Student: Which surface of the target, a bacterial DUF2789 domain-containing protein, does this antibody Fv cover?

Target: MELHNHSLATLFEQLGLASSQQEIESFIHRHSNELNRASELHQADFWNVGQATFLKEAKEDDANWAEVVDQLDALLRASHH

Starting binder: VH: QVQLQESGPGLVKPSETLSLTCTVSGFSVSDYRLHWVRQAPGKGLEWLGVINGIGRTYYNTPFTSRLTISVDTSKNQFSLKLSSVTAADTAVYYCAREYDTSFDHWGQGTLVTVSS VL: EIVLTQSPDFQSVTPKEKVTITCRASQSVRDDLHWYQQKPDQSPKLLIKHASTLESGIPSRFSGSGSGTDFTLTINSLEAEDAATYYCQQNYDEPLTFGQGTKLEIK

Predicted structure:
């Protein structure tokens, strides 16, 4: 459970995305093979401009958001084979 | 239940600062992107700006020198200040929550009239 | 800045007929295009999100289509309560922008 007020659900809310458990799982499944393994998370082409900007700034500006952003990055890069 | 409510003075004199507060319930101001939108009488909707959970703000180009959006997490509120107002700033002002990239909840709006 | 141009600006329509409103973006917004209904003296109400997804509680006579630059809101079998102003809105890039609005009246 989230020890701070930041979780995958609140990250998705900040990205302006639907944030139920089902919708988060569906997003990760849909995009897990679209992420370029050599690139930064915020550079993926499925983000809109505001989402990409938030991901970059959250990683740089706030340690608590950075942890959740890293969690999403790891989930998106995980193999599903 | 998610609610947003604007409050502030309905009348502001030219050259002064328009100041509004949006009080929210059913969610934390720190968890969502939160927007201000206005509508001049008989006109369309105009986006003013947004604040996000790390405190970053992005303003519509005409307002970058006059607009400040801020958050008070202890009161679960976010605010708008628009300096140096003129009659052109007369409008209904709305606060809105972004969810699923759209504005799913809006306040009822508050009319601000800029007049001598 | 992404300009959204709606057509028509105004339309007077007979009840039970089909209404089509278009929104054209000056550059691609992918599917980050949303539709709102605003009745007089009320705040806007979300109808359609992501170009085509009907918001919960909105009657099924409303539908949306399109992607990229050309989008359509359709009202099948118009009801008297649908008299309102309709706005499209993009959230692909800041500044966020709205179309100029389409006012529907019932004959």
């Amino acid at each position: 459970m989230e020890l701070h007020n930041h979780s995958l659900a609140t990250l998705f809310e900040q990205l302006g995305l639907a944030s139920s458990q089902q919708e988060i799982e569906s997003f990760i499944h849909r995009h897990s093979n679209e992420l370029n393994r050599a690139s930064e998370l915020h550079q993926a082409d499925f983000w809109n401009v505001g989402q990409a900007t938030f991901l970059k700034e959250a990683k740089e500006d706030d340690a608590n958001w950075a942890e959740v952003v890293d969690q999403l990055d790891a989930l998106l890069r995980a193999s599903h084979h | 239940q998610v609610q947003l409510q604007e409050s502030g003075p309905g009348l502001v004199k030219p050259s002064e600062t328009l100041s509004l507060t949006c009080t929210v319930s059913g969610f934390s101001v720190s968890d969502y992107r939160l927007h201000w939108v206005r509508q001049a009488p008989g006109k369309g909707l105009e986006w003013l700006g947004v604040i996000n959970g790390i405190g970053r703000t992005y303003y519509n180009t005409p307002f970058t020198s006059r607009l400040t959006i801020s958050v008070d997490t202890s009161k679960n509120q976010f605010s708008l200040k628009l300096s140096s107002v003129t009659a052109a700033d007369t409008a209904v002002y709305y606060c809105a929550r972004e969810y699923d990239t759209s504005f799913d909840h809006w306040g009822q709006g508050t009319l601000v009239t800029v007049s001598s | 800045e992404i300009v959204l141009t709606q057509s028509p600006d105004f339309q007077s329509v007979t009840p039970k007929e089909k209404v089509t409103i278009t929104c054209r973006a000056s550059q691609s917004v992918r599917d980050d295009l949303h539709w709102y209904q605003q009745k007089p003296d009320q705040s806007p109400k979300l109808l359609i999100k992501h170009a085509s997804t009907l918001e919960s509680g909105i009657p099924s006579r409303f539908s949306g289509s399109g992607s990229g630059t050309d989008f359509t809101l359709t009202i099948n079998s118009l009801e008297a309560e649908d008299a309102a102003t309709y706005y499209c809105q993009q959230n692909y890039d800041e500044p966020l922008t709205f179309g100029q609005g389409t006012k529907l009246e019932i004959k």

Tutor: It covers two neighbouring patches. One runs from helical Glu13 and Gln14 into the loop at Gly16 to Ser19. The other runs from the loop at Asp45 to Asn48 into the helix bearing Gln51, Phe54 and Glu57. All structures and effects here are predicted, not measured. Binder residues carry HC or LC for heavy or light chain, numbered sequentially along each; unprefixed residues are the target's.

Student: Would you estimate that HC Y58F with HC Y99H strengthens, weakens or preserves binding?

Tutor: Weakens, by this estimate, so the start remains the running best. HC Tyr58 touches Thr53 and hydrogen-bonds to Glu57, while HC Tyr99 rests on Ala18 and bonds to the Ser19 backbone. Both hydroxyls disappear, which may matter, but the variant cannot be placed reliably.

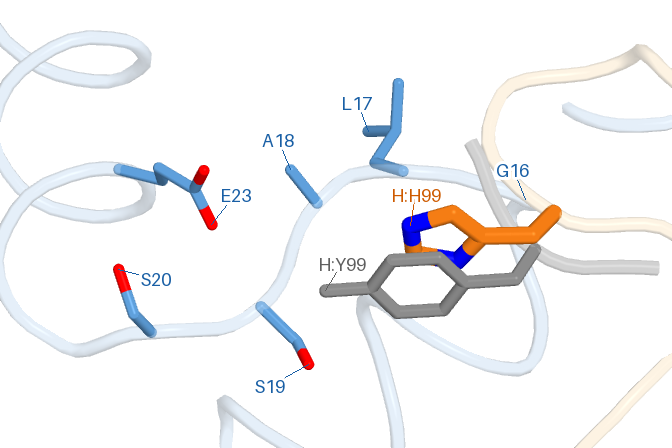
HC Y99H near Ala18 and Ser19, with the old side chain gray, the new one orange and target residues blue. In every panel, a dashed line is a polar contact in that particular model; only those that persist from model to model count as bonds in the text.

Student: What happens to binding with HC T101D and LC D32W?

Tutor: Predicted binding increases, and both mutations carry forward. HC Asp101 keeps threonine's backbone hydrogen bond with Gly16 and adds a bond to Gln51. LC Asp32 only grazes Asn48, whereas the larger tryptophan lies against Asn48 and Gln51. Together these gains seem to outweigh hydrogen bonds lost by HC Tyr32, HC Tyr58 and HC Tyr99.

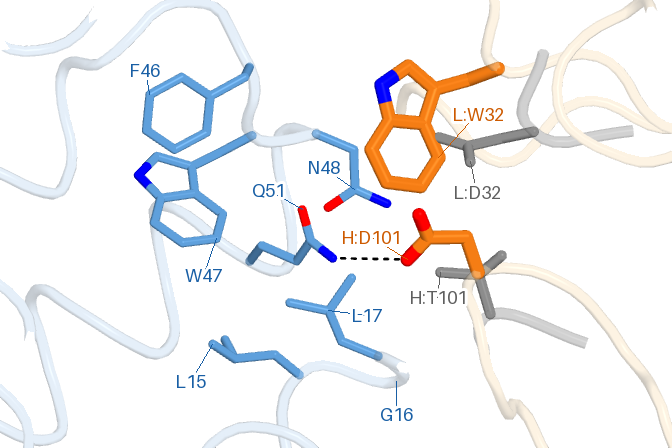
HC T101D and LC D32W near Gly16, Asn48 and Gln51.

Student: Does HC D31L make the association less stable?

Tutor: No, modelled stability is about the same, and the running best stays. Leucine removes a negative charge near Glu13, touches Thr10 and retains the backbone bonds to Gln14. Other contacts form too, so the contacts don't explain the lack of gain.

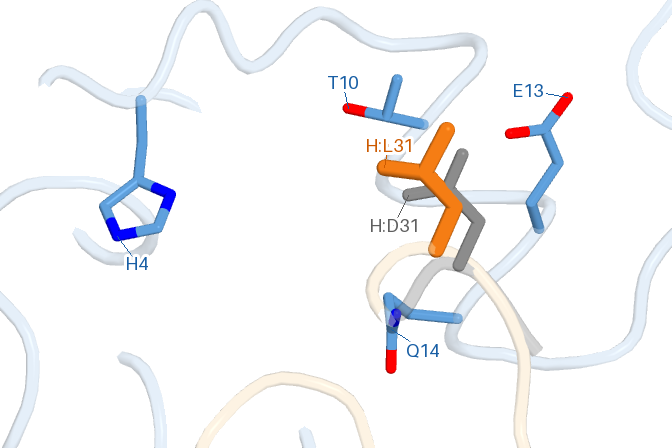
HC D31L near Thr10, Glu13 and Gln14.

Student: What is your best estimate for HC G53D?

Tutor: It weakens binding, by this estimate. The HC Gly53 backbone hydrogen-bonds to Gln14, but aspartate instead presses against the like-charged Glu13. HC Ser30 and HC Asp31 also lose bonds to Gln14, suggesting that the added charge or bulk disturbs a close fit.

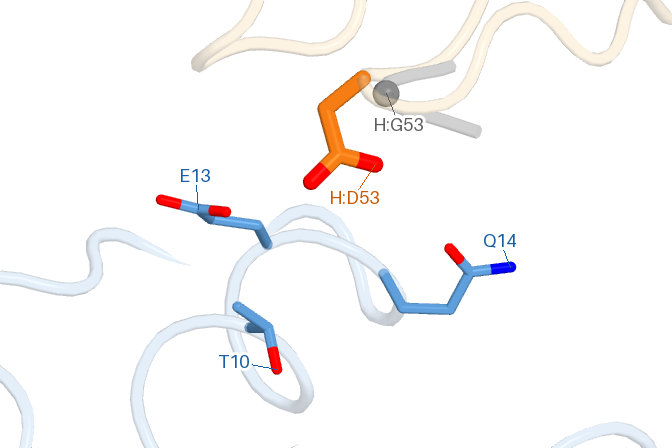
HC G53D near Glu13 and Gln14, with the old binder overlaid on the new pose.

Student: Suppose I introduce HC N52I. What happens to binding?

Tutor: Computed binding increases, making this the running best. Asparagine contacts Phe54; isoleucine spans both Phe54 and Gln14, and its nonpolar surface probably suits the aromatic ring better. HC Ile54 leaves Phe54, but HC Arg33 gains contacts with Leu15 and Gly50, and HC Tyr32 bonds to Glu13 again.

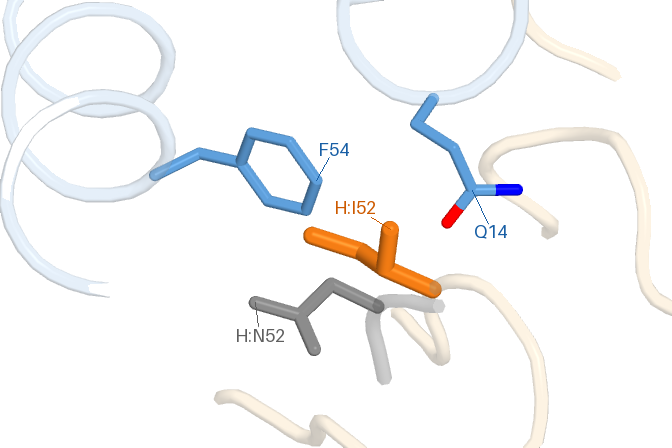
HC N52I near Gln14 and Phe54.

Student: Is the complex less stable with HC D100I?

Tutor: Yes, far less stable in the prediction. HC Asp100 sits against Ala18 and pairs its backbone with that of Gly16. Isoleucine does neither, merely brushing the target's Arg30. The binder shifts and loses bonds to Glu13 and Gln14, so aspartate may support a loop shape that positions the wider interface.

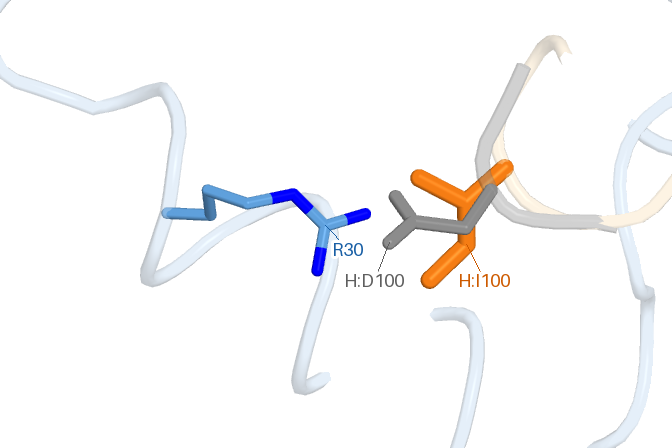
HC D100I near the target's Arg30, with the old binder overlaid on the new pose.

Student: Does HC Y99R with LC R30K strengthen, weaken or preserve binding?

Tutor: Weakens it greatly, by this estimate. In the running best, HC Tyr99 lies on Ala18 and hydrogen-bonds to Ser19 and Glu23; arginine offers only a salt bridge to Glu23. LC Lys30 keeps the bond to the Asp45 backbone. That points toward the missing tyrosine, though neither mutation is isolated.

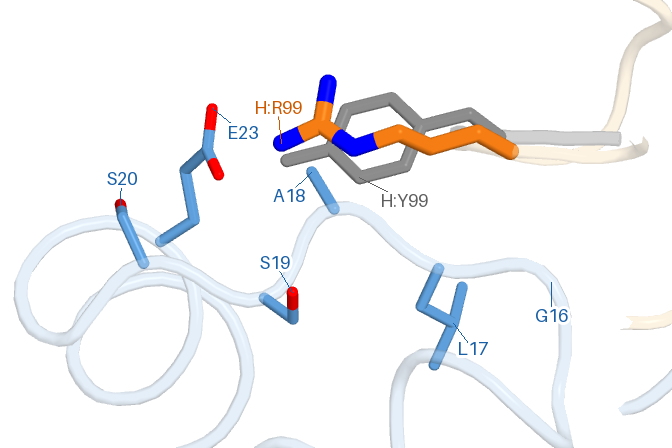
HC Y99R near Ala18, Ser19 and Glu23.

Student: How does binding respond to HC D31H with LC W32L?

Tutor: It is predicted to increase, and both join the running best. Histidine replaces a like charge beside Glu13 with packing and a hydrogen bond, and adds a backbone bond with Gln14. LC Leu32 keeps Asn48 but gives up tryptophan's contacts with Trp47 and Gln51, while LC Arg30 settles against Phe46. Histidine looks helpful, but either mutation could contribute.

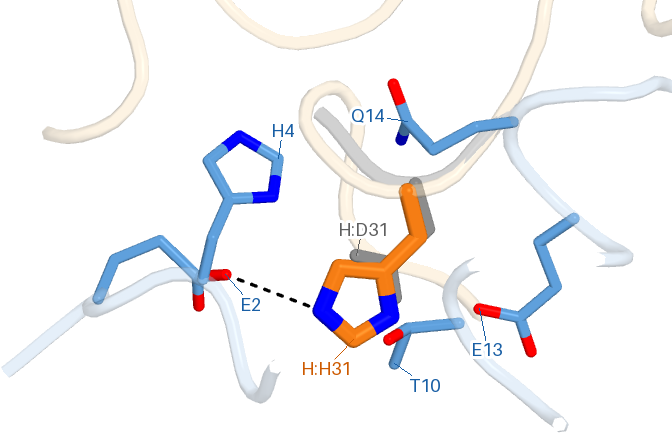
HC D31H near Glu13 and Gln14.

Student: Do HC Y58M and HC D100L destabilize the association?

Tutor: Yes, it is expected to be much less stable. Methionine lacks the hydroxyl that bonds to Glu57, and leucine replaces the aspartate at Gly16 and Ala18. No dependable arrangement emerges, so the new contacts are unknown.

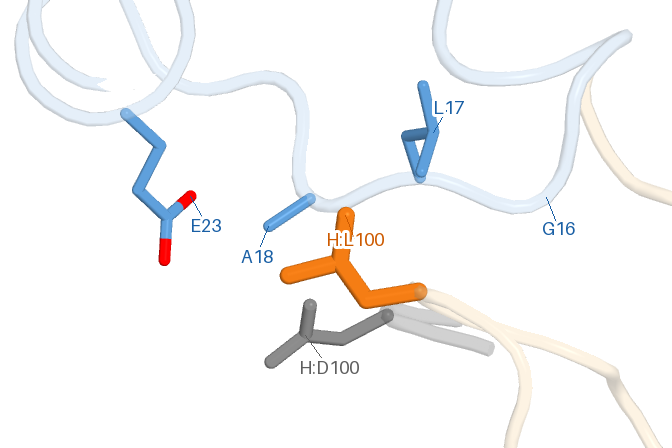
HC D100L near Gly16 and Ala18, with the variant overlaid on the earlier pose.

Student: What would you estimate for HC I52V with HC Y99R?

Tutor: Much weaker binding, by this estimate. Valine keeps Phe54 but loses Gln14, and LC Tyr92 loses its packing with Val49. Arginine touches Ala18 and forms a salt bridge with Glu23, yet lacks tyrosine's bond to Ser19. Again, a charge pair seems insufficient compensation.

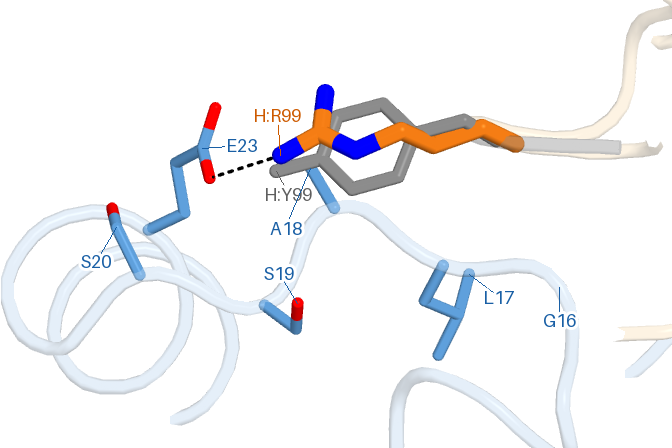
HC Y99R beside Ala18, Ser19 and Glu23.

Student: And what happens with HC S28T and HC I52V?

Tutor: Predicted binding stays put, as does the running best. Neither serine nor threonine at HC 28 holds a lasting contact, and here valine reaches both Gln14 and Phe54, like isoleucine. This tolerance suggests that HC Y99R drives the previous variant's loss.

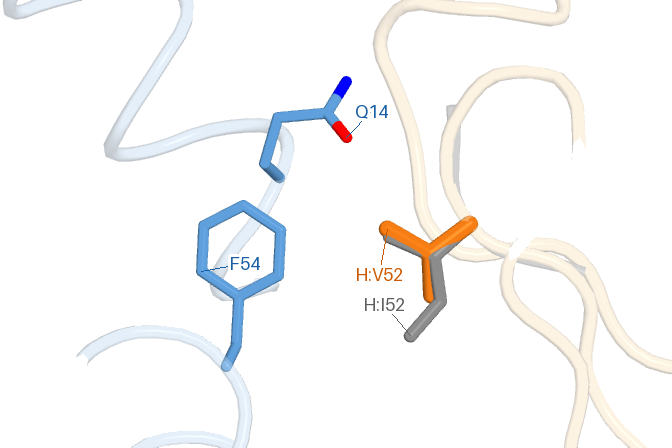
HC I52V near Gln14 and Phe54.

Student: Does HC G53A with LC R30Y make the complex less stable?

Tutor: Yes, computed stability falls sharply. LC Arg30 bonds to the Asp45 and Phe46 backbones and leans on Phe46, whereas tyrosine makes no persistent contact. Alanine keeps glycine's bond to Gln14 and adds packing with Gln14 and Trp65, but HC His31 loses its bond to Glu13. Lost arginine bonds, crowding by alanine, or both could be responsible.

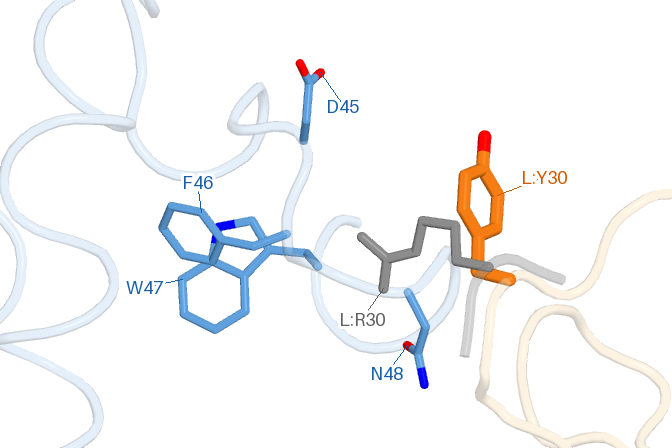
LC R30Y near Asp45 and Phe46.

Student: Would HC I54V strengthen, weaken or preserve binding?

Tutor: Preserve it, by this estimate, and the mutation isn't kept. HC Ile54 has no consistent contact in the running best, and valine only skims Glu2, so there is probably little to gain or lose.

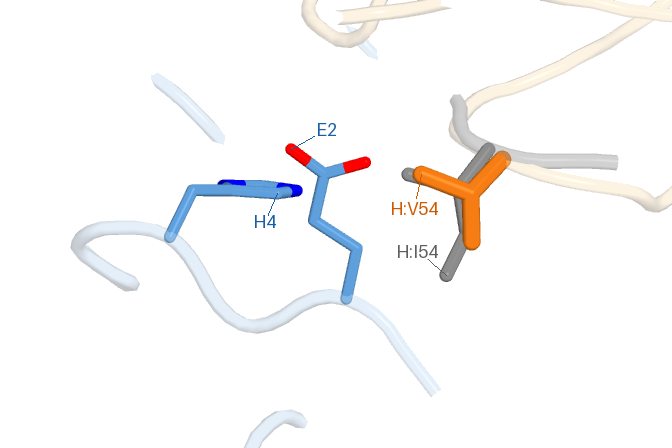
HC I54V near Glu2 and His4.

Student: If I introduce HC H31N and HC I52S, what happens?

Tutor: Modelled binding decreases steeply. Asparagine hardly reaches Glu13 and Gln14, where histidine makes hydrogen bonds. Small, polar serine loses Phe54 and only grazes Gln14. HC Ile54 returns to Phe54, but HC Arg56 leaves it and HC Arg33 loses its bond to Gln14, so both patches appear to loosen.

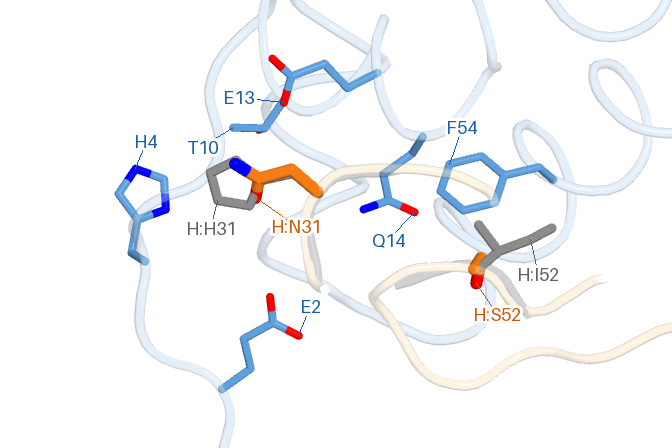
HC H31N and HC I52S near Glu13, Gln14 and Phe54.

Student: Is the association less stable with HC S28K?

Tutor: No, predicted stability is about the same, so serine stays. Neither side chain engages the target steadily, and the added positive charge apparently finds no partner.

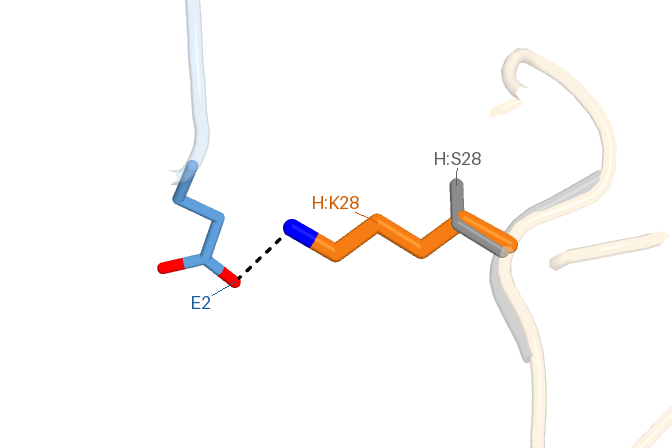
HC S28K with the target's Glu2.

Student: What is your estimate for HC H31S with HC D100K?

Tutor: Binding weakens greatly, by this estimate. The variant removes the histidine that engages Glu13 and Gln14 and reverses the charge beside Gly16 and Ala18. Its placement is too uncertain to describe new contacts, though the loss fits the other variants replacing HC Asp100.

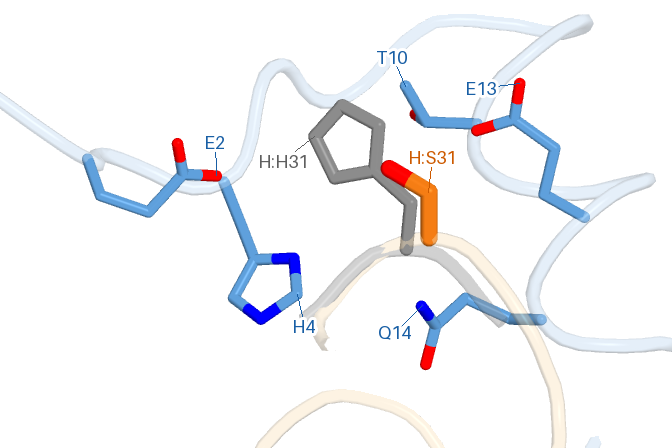
HC H31S near Glu13 and Gln14, with the variant overlaid on the earlier pose.

Student: What do HC R33N and LC L32H do to binding?

Tutor: Expected binding decreases sharply. HC Arg33 bonds to the Gln14 backbone and lies along Gln14 and Leu15; the shorter asparagine engages Gly16 instead. LC His32 keeps leucine's Asn48 contact and adds bonds to the Phe46 and Trp47 backbones. However, the binder shifts, and HC His31 and HC Tyr32 lose bonds to Gln14 and Glu13 respectively, which may outweigh those gains.

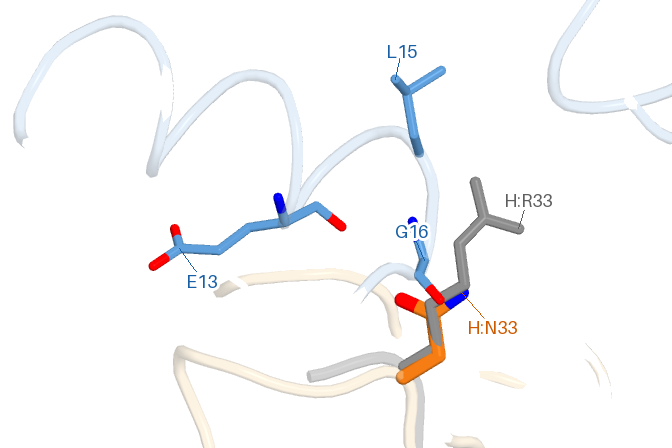
HC R33N near Leu15 and Gly16, with the old binder overlaid on the new pose.

Student: Which design is best overall?

Tutor: The one carrying HC D31H, HC N52I, HC T101D and LC D32L, the last reached by way of tryptophan. Its predicted binding is far better than the starting binder's, with moderate confidence in the interface.

Final binder: VH: QVQLQESGPGLVKPSETLSLTCTVSGFSVSHYRLHWVRQAPGKGLEWLGVIIGIGRTYYNTPFTSRLTISVDTSKNQFSLKLSSVTAADTAVYYCAREYDDSFDHWGQGTLVTVSS VL: EIVLTQSPDFQSVTPKEKVTITCRASQSVRDLLHWYQQKPDQSPKLLIKHASTLESGIPSRFSGSGSGTDFTLTINSLEAEDAATYYCQQNYDEPLTFGQGTKLEIK

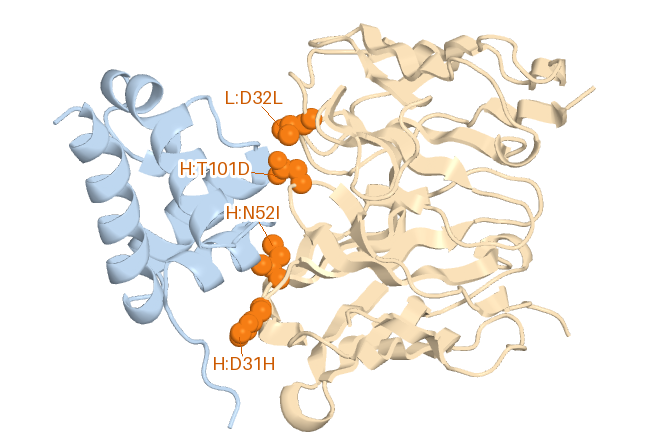
The final complex, with the target pale blue, the binder pale orange and side chains that differ from the start as orange spheres.

Student: So what does this target want from a binder?

Tutor: The predictions favor a close, hydrogen-bonded fit along Glu13 to Gly16, much of it through backbone atoms. That means histidine at HC 31, tyrosine at HC 32, a long arginine at HC 33, glycine at HC 53 and aspartates at HC 100 and HC 101. They also favor a branched nonpolar side chain at HC 52, bridging Gln14 and Phe54, and tyrosine at HC 99, reaching Ala18, Ser19 and Glu23. On the other patch, the best design has LC Arg30 bonding to the loop backbone, LC Leu32 against Asn48, and HC Arg56 and HC Tyr58 holding Glu57.

Several of these preferences rest on paired mutations and remain tentative. The changes tried at HC 28 and HC 54 make little difference. The predictions argue against an acid at HC 53 beside Glu13, replacing HC Asp100, trading HC Tyr99 for a salt bridge, and gaining contacts elsewhere at the expense of those around Gln14.